Student: The target is a DUF4439 domain-containing protein from Nocardioides: MSTSASQVEALQDTLAAEHAAVQLLGAFGGALSATADPGLHLLLVARHRRHRERREFLTVTLRGLGETPVPAAAAYALPDDLGDPVVVREEGARTEDRCLQRYATLVAASTAELRAWAIEALAESAGALVSWGNPPTAFPGAPELQD

The starting nanobody, numbered sequentially along its chain, is: QVQLVESGGGLVQAGGSLRLSCAASGRTSDRYIMGWFRQAQGKEREFVATIVTSDGDTYYTNSVKGRFTISRDDATNTVYLQMNSLKPEDTAIYYCAAFVWYRSGGPKQVYVSHYWGQGTQVTVSS

A model of the two together, with the target as the first chain:
Amino acid sequence: MSTSASQVEALQDTLAAEHAAVQLLGAFGGALSATADPGLHLLLVARHRRHRERREFLTVTLRGLGETPVPAAAAYALPDDLGDPVVVREEGARTEDRCLQRYATLVAASTAELRAWAIEALAESAGALVSWGNPPTAFPGAPELQD
Amino acid sequence: QVQLVESGGGLVQAGGSLRLSCAASGRTSDRYIMGWFRQAQGKEREFVATIVTSDGDTYYTNSVKGRFTISRDDATNTVYLQMNSLKPEDTAIYYCAAFVWYRSGGPKQVYVSHYWGQGTQVTVSS
């Protein structure tokens, strides 16, 4: 049995995380006021587009390997107060971190062009955490500054 | 826990060069990636370059390819970003980052912790 089984599992897990990201960010995008929170709304739009692109790449990759891509779940738990910018930032960051962890596993399970793509996705999600974050430790000990 | 200290930022004329350094201490794993991100005034923090420490593979964002080179000195556990042919649009705070893989429970259970430096300012005047 080849190491491709581990790679396929990592691809499917990453796709599942991207399905959730697309659904959640789409819901926030529909609820958050672009006039009241223009910077955060632009971030939402940009990140939502990026997660959709990743979802497509993962789907095509799995099909190219002869696998059936995992479908999106029938429903995803959504927080109350979808239009609250604090909730949006917190849940956006959580979503990004879940994706980041799946890309870390994909990096470990892949080689060549797929690994290069996964490393770029990992790095992009790490930068996006900063953009989502107003972490409770922003002055001393912000998560991305100290851990 | 990993501590990262950047240095080497400053003011430079367009076309000039700078070399950034990021010294890492406290790492506990052979499997990690180090890299550089930058954040210009009013913009999102963006990926610039990474190096995989186990095999030396490097990755760059398109706008810096051919101008910037990331490298690592194993003896001092320091990562460098050589920035050549600098342009005013390279003006930003440059942050060092590290991504450290840990194993948990089984062969397929990994997680990554991420660490950031405090940043060093690079200003490119026209």
């Amino acid at each position: 049995m080849s190491t491709s089984a581990s790679q396929v599992e990592a691809l499917q897990d990453t796709l599942a995380a991207e399905h959730a990201a697309v659904q959640l960010l789409g819901a926030f995008g529909g609820a958050l006021s672009a006039t009241a929170d223009p910077g955060l709304h632009l971030l939402l739009v940009a990140r939502h587009r990026r997660h959709r692109e990743r979802r497509e790449f993962l789907t095509v990759t799995l099909r190219g390997l002869g696998e059936t891509p995992v479908p999106a779940a029938a429903a995803y738990a959504l927080p109350d107060d979808l239009g609250d910018p604090v909730v949006v930032r917190e849940e956006g960051a959580r979503t990004e971190d879940r994706c980041l962890q799946r890309y870390a596993t994909l990096v470990a399970a892949s080689t060549a062009e797929l690994r290069a793509w996964a490393i770029e996705a990992l790095a992009e999600s790490a930068g996006a955490l900063v953009s989502w974050g107003n972490p409770p430790t922003a002055f001393p000990g912000a998560p991305e500054l100290q851990d | 826990q990993v501590q990262l200290v950047e240095s080497g930022g400053g003011l430079v004329q367009a076309g000039g060069s700078l070399r950034l350094s990021c010294a890492a201490s406290g790492r506990t794993s052979d499997r990690y990636i180090m890299g550089w991100f930058r954040q210009a005034q009013g913009k999102e923090r963006e990926f610039v370059a990474t190096i995989v420490t186990s095999d030396g593979d490097t990755y760059y964002t398109n706008s810096v390819k051919g101008r910037f080179t990331i490298s690592r000195d194993d003896a001092t556990n320091t990562v460098y970003l050589q920035m050549n042919s600098l342009k005013p649009e390279d003006t930003a705070i440059y942050y060092c980052a590290a991504f450290v893989w840990y194993r948990s429970g089984g062969p397929k259970q990994v997680y990554v912790s991420h660490y950031w430096g405090q940043g060093t300012q690079v200003t490119v005047s026209s």

Tutor: Every structure and binding outcome here is a computational estimate, and none has been measured.

Student: How do you rate the binder replacements Y59I, Y111G and Y115N together?

Tutor: Neutral, the predictions suggest. In CDR2, I59 keeps the tyrosine's contacts with target A116 and I119 and adds R115, so a nonaromatic side chain can apparently serve. In CDR3, Y111 only grazes target Q101 and Y115 has no stable contact, leaving little to lose. The pose shifts, and the starting design remains the incumbent.

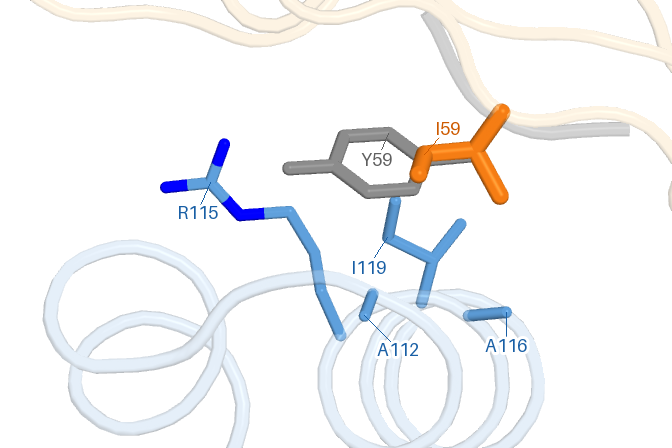
Y59I near target R115, A116 and I119, with the old binder overlaid on the new pose, the old side chain gray, the new orange and target residues blue. Only one of the repeated predictions is pictured each time, with dashes for its possible hydrogen bonds; the text goes by what most predictions agree on, which may be fewer bonds.

Student: With D57E and Y111H, would the binder hold on more firmly?

Tutor: No, about as firmly in the model. E57 in CDR2 keeps the negative charge and the salt bridge to target R115. H111 gains a hydrogen bond to target Q101, without evident benefit. Neither is kept.

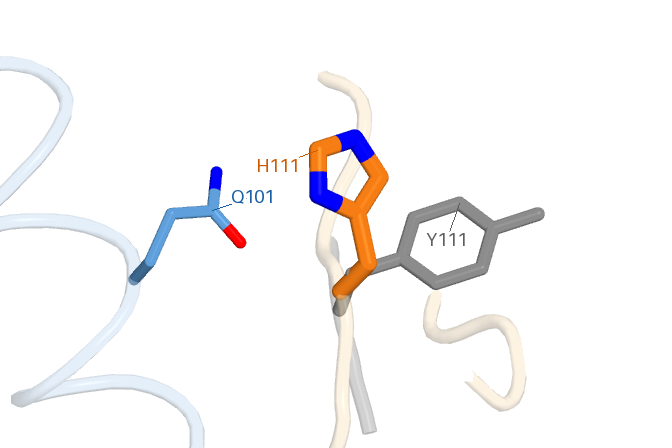
Y111H beside target Q101.

Student: Can the W101A variant out-bind the incumbent?

Tutor: No, it is predicted to fall short. This CDR3 tryptophan lies against target A104, V107 and L122 and hydrogen-bonds to the A104 backbone. Alanine loses all of that, probably because a methyl group can neither cover the nonpolar patch nor donate the bond.

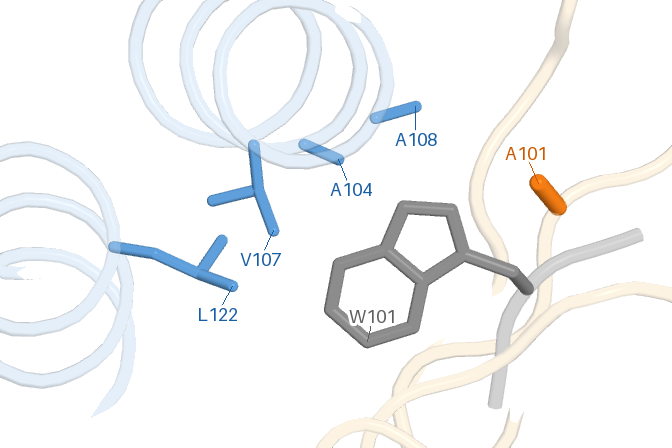
W101A with target A104, V107, A108 and L122.

Student: Would V52Y, W101A and V110L leave it binding any differently?

Tutor: Yes, more weakly, by prediction. Y52 in CDR2 reaches target V107 and R115, but the tryptophan's contacts vanish again, and L110 in CDR3 trades packing on target T105 for a brush with R102. Since W101A hurts alone, the other two are hard to judge.

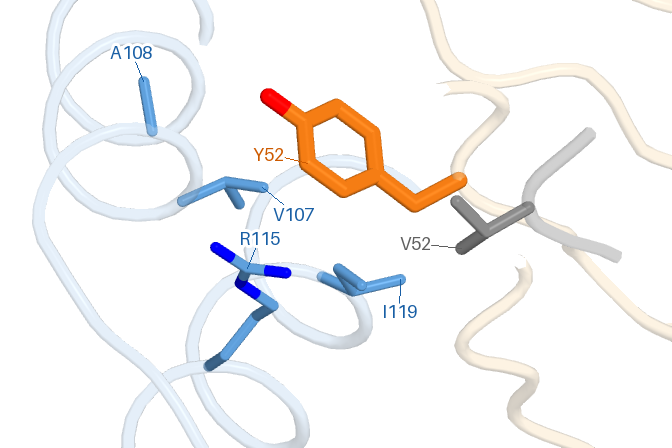
V52Y with target V107, A108, R115 and I119.

Student: How do you rate T50I with D55R?

Tutor: Most likely harmful to modelled binding. Both lie in CDR2. I50 rests on target I119, which threonine hardly reaches, but R55 replaces a salt bridge to target R115 with two neighboring positive charges. Repulsion is the likelier cause, though neither replacement is isolated.

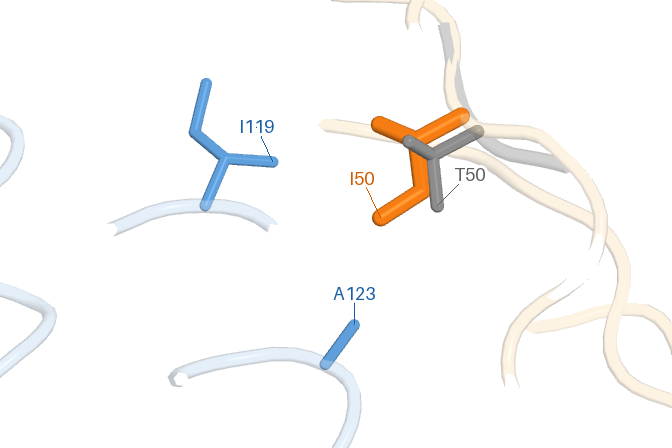
T50I near target I119 and A123.

Student: Would F99L, S113T and Y115E give a firmer hold?

Tutor: No, a far weaker one is predicted. In CDR3, F99 sits on target A126, whereas L99 meets L122 instead, and binder W101 loses its own contact with L122. Positions 113 and 115 have no lasting contact before or after, so suspicion falls on losing the ring.

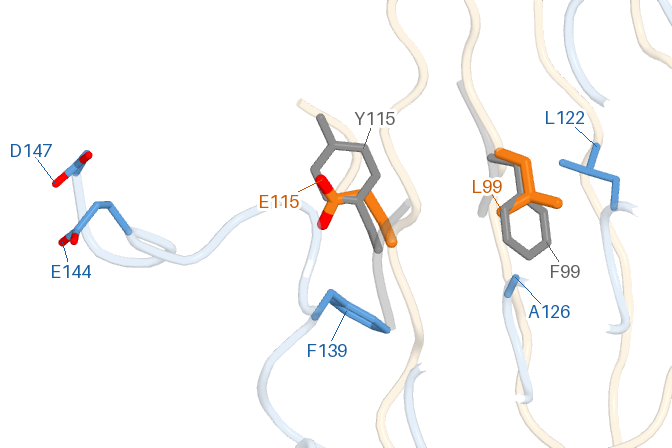
F99L and Y115E with target L122, A126, F139, E144 and D147.

Student: Can F99R with Y115F beat the incumbent?

Tutor: No, it falls far short in the predictions. No reliable pose emerges, so the new contacts are unknown. Putting a charge where phenylalanine meets nonpolar target A126 is plausibly costly.

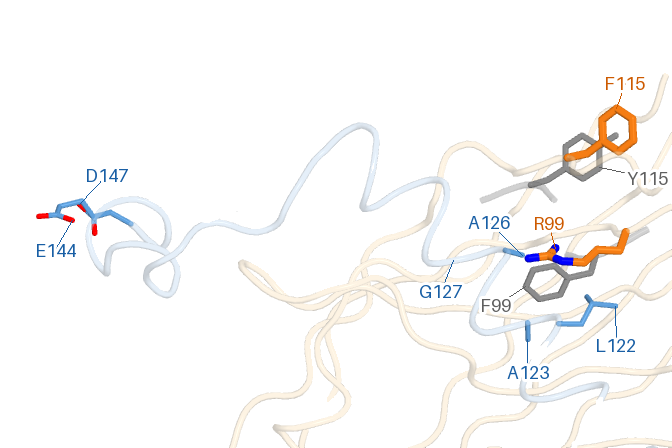
F99R and Y115F with target L122, A123, A126, G127, E144 and D147.

Student: Would F99Y alone change binding?

Tutor: Yes, it is predicted to be much weaker. Tyrosine still touches target A126 and adds L122, so the contacts don't explain the drop. Perhaps its hydroxyl is poorly accommodated on this nonpolar surface.

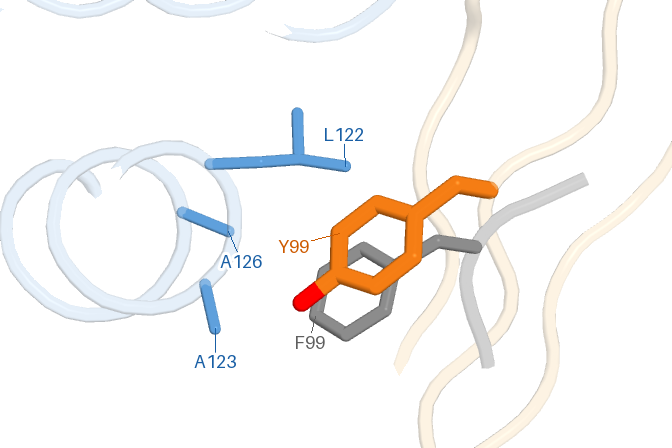
F99Y with target L122, A123 and A126.

Student: How do you rate F99P?

Tutor: Very harmful, by prediction. Proline still touches target A126, but the pose moves: binder W101 loses its packing and hydrogen bond at target A104, and binder I33 leaves target I119. Proline's constrained backbone may reshape CDR3.

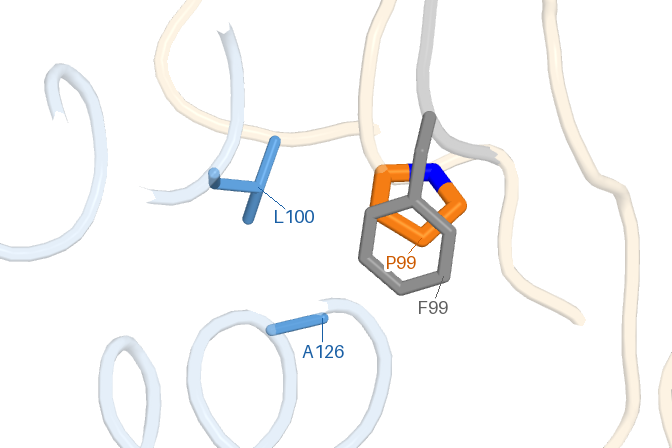
F99P near target L100 and A126, with the old binder overlaid on the new pose.

Student: Would I33Q and V112A tighten the hold?

Tutor: No, the model expects a far looser one and gives no trustworthy pose. In the incumbent, I33 in CDR1 contacts target I119, while V112 in CDR3 covers target L100 and A104 and hydrogen-bonds through its backbone to Q101. Making one polar and the other smaller may remove two hydrophobic supports, but their effects can't be separated.

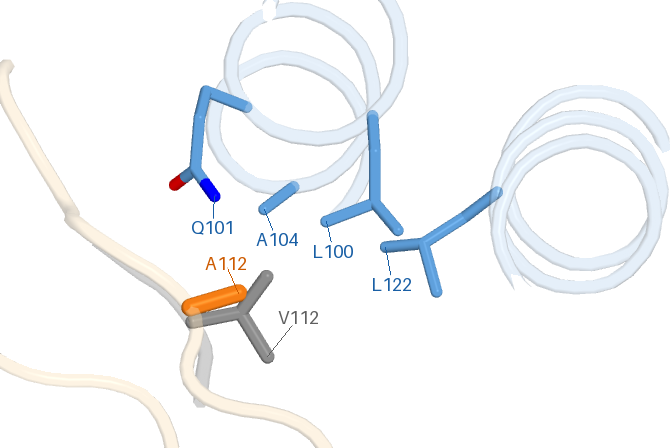
V112A with target L100, Q101, A104 and L122.

Student: Can Y111R out-bind the incumbent?

Tutor: No, a tie is predicted. Arginine, like tyrosine, only skims target Q101, so this position seems peripheral. The starting design stays.

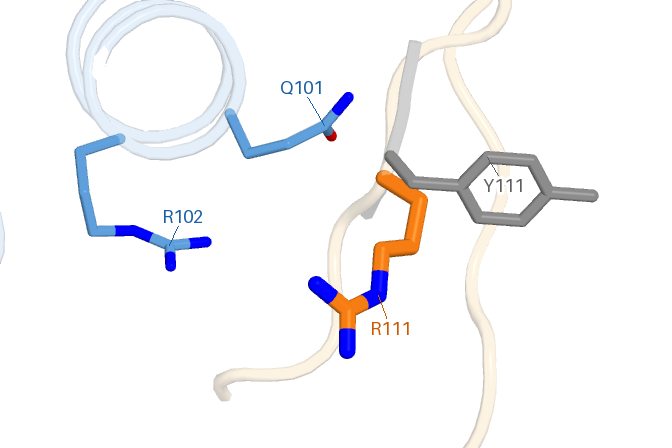
Y111R near target Q101 and R102.

Student: Would T50F, Y102R and S113I make any difference?

Tutor: Yes, predicted binding is stronger, and this becomes the incumbent. F50 spans target I119 and A123, nonpolar surface that threonine leaves largely unused. The pose shifts, and binder Y59 gains a hydrogen bond to target R115. The two CDR3 replacements make no stable contact, so F50 is the natural explanation, though it isn't isolated.

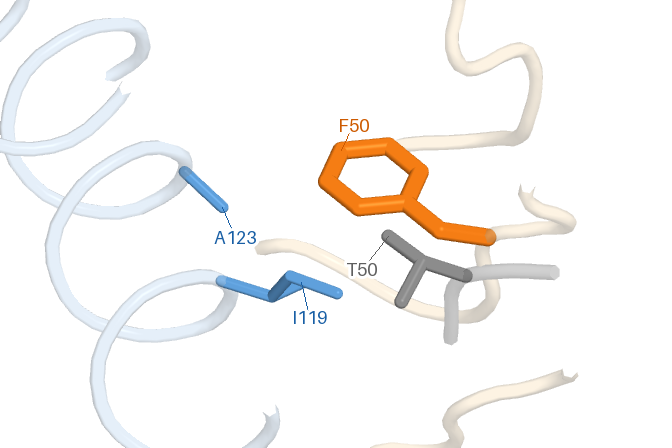
T50F with target I119 and A123.

Student: How do you rate V110L and I113E on that new incumbent?

Tutor: Most likely beneficial, the model says, and both are carried forward. Position 110 goes from grazing target R102 to grazing T105 and A108, while 113 still has no settled contact. Glutamate may suit an exposed position better than isoleucine, but the contacts don't explain the gain.

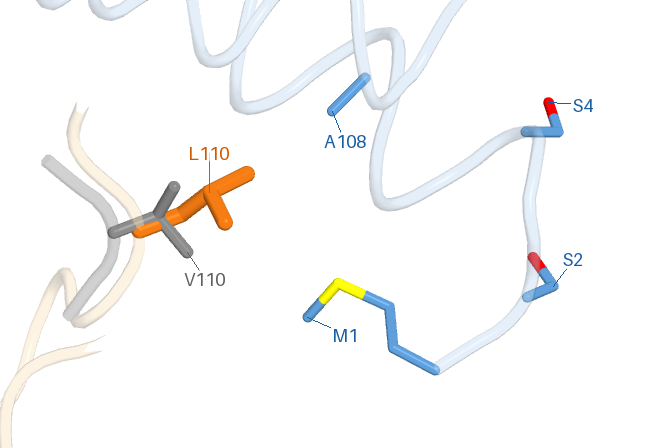
V110L with target M1, S2, S4 and A108.

Student: With Y59W and F99N, would it hold more firmly?

Tutor: No, far less firmly by prediction, and without a dependable pose. The incumbent's Y59 hydrogen-bonds to target R115 and lies on A116 and I119, while its F99 covers target L122 and A126. Small, polar asparagine seems a poor substitute there, in line with the other replacements at 99, though the bulkier W59 may contribute.

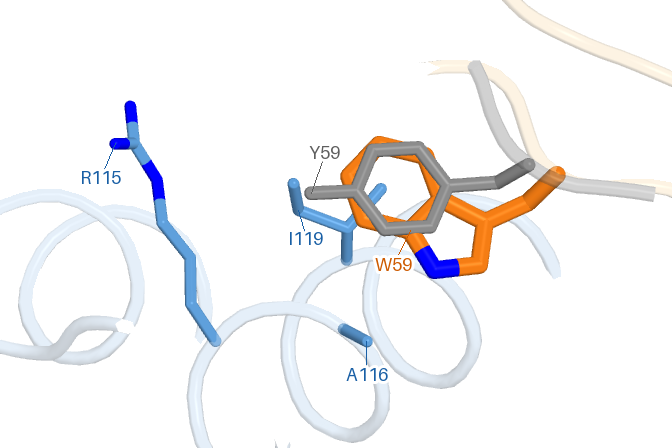
Y59W with target R115, A116 and I119.

Student: Can R31L out-bind the incumbent?

Tutor: Yes, it is predicted to, and it becomes the incumbent. Neither side chain at this CDR1 position has a stable target contact. However, the pose shifts, and neighboring Y32 now lies against target A104 and V107 and hydrogen-bonds to the A104 backbone. Binder W101 gives up target V107, and binder H114 gives up target L100. The benefit appears indirect, perhaps from repositioning the loop.

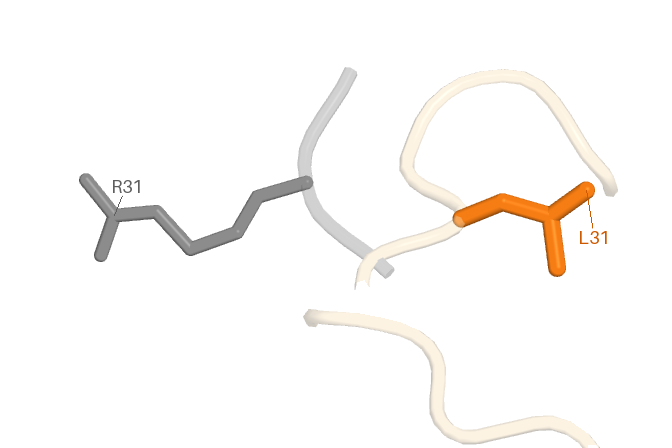
R31L, with the old binder overlaid on the new pose and no target residue near enough to draw.

Student: Would D55T, Y59F and V112P change binding?

Tutor: Yes, it is computed to be far weaker. T55 loses the salt bridge to target R115, and F59 also loses touch with R115. P112 still contacts target A104 but, lacking an amide hydrogen, forfeits the backbone hydrogen bond to Q101. Binder Y32 also loses its bonds to the target backbone at A104 and A108. Any of these could contribute, and the incumbent stands.

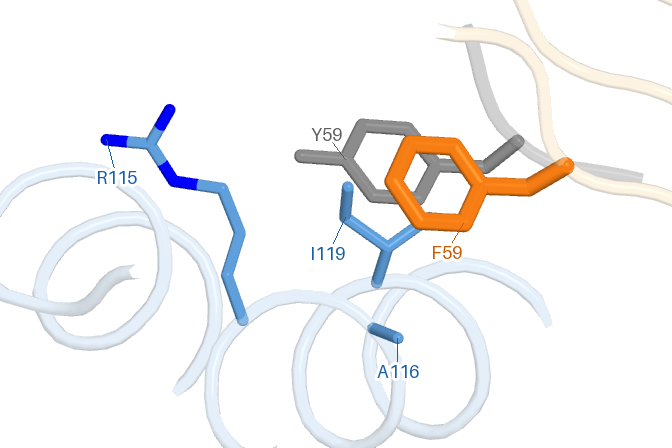
Y59F with target R115, A116 and I119.

Student: Which design is best overall?

Tutor: The one carrying R31L, T50F, Y102R, V110L and S113E. It is predicted to bind far better than the start, with a confidently modelled interface: QVQLVESGGGLVQAGGSLRLSCAASGRTSDLYIMGWFRQAQGKEREFVAFIVTSDGDTYYTNSVKGRFTISRDDATNTVYLQMNSLKPEDTAIYYCAAFVWRRSGGPKQLYVEHYWGQGTQVTVSS

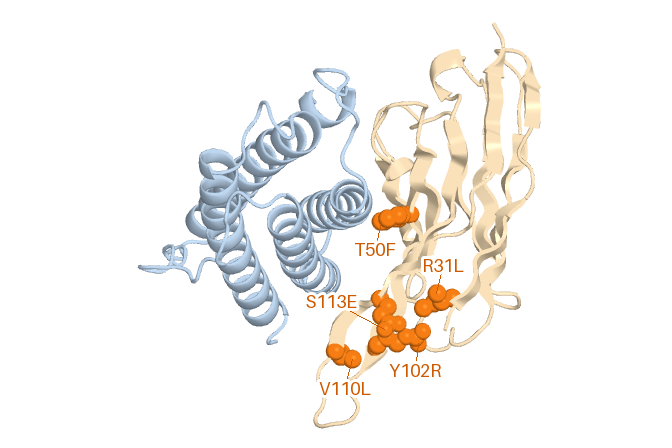
The whole final complex, with the target pale blue, the binder pale orange and side chains that differ from the start as orange spheres.

Student: So what does this target want from a binder?

Tutor: The predictions favor covering its largely nonpolar helical surface with aromatic side chains: F99 on target L122 and A126, W101 and Y32 around target A104, and probably F50 across target I119 and A123. Framework residues F37, F47 and W116 extend that cover over target A123, A126 and V130.

They also favor the acidic D55 and D57 beside target R115, with glutamate apparently acceptable at 57, along with nonpolar bulk at 59 and valine at 112, whose backbone bonds to target Q101. Position 111 is tolerant, and leucine at 31 seems to help indirectly.

They disfavor replacing F99, even with tyrosine, and shrinking W101 to alanine. Less certainly, since these come only in combinations, they argue against removing or reversing the charge at 55, glutamine at 33, and alanine or proline at 112.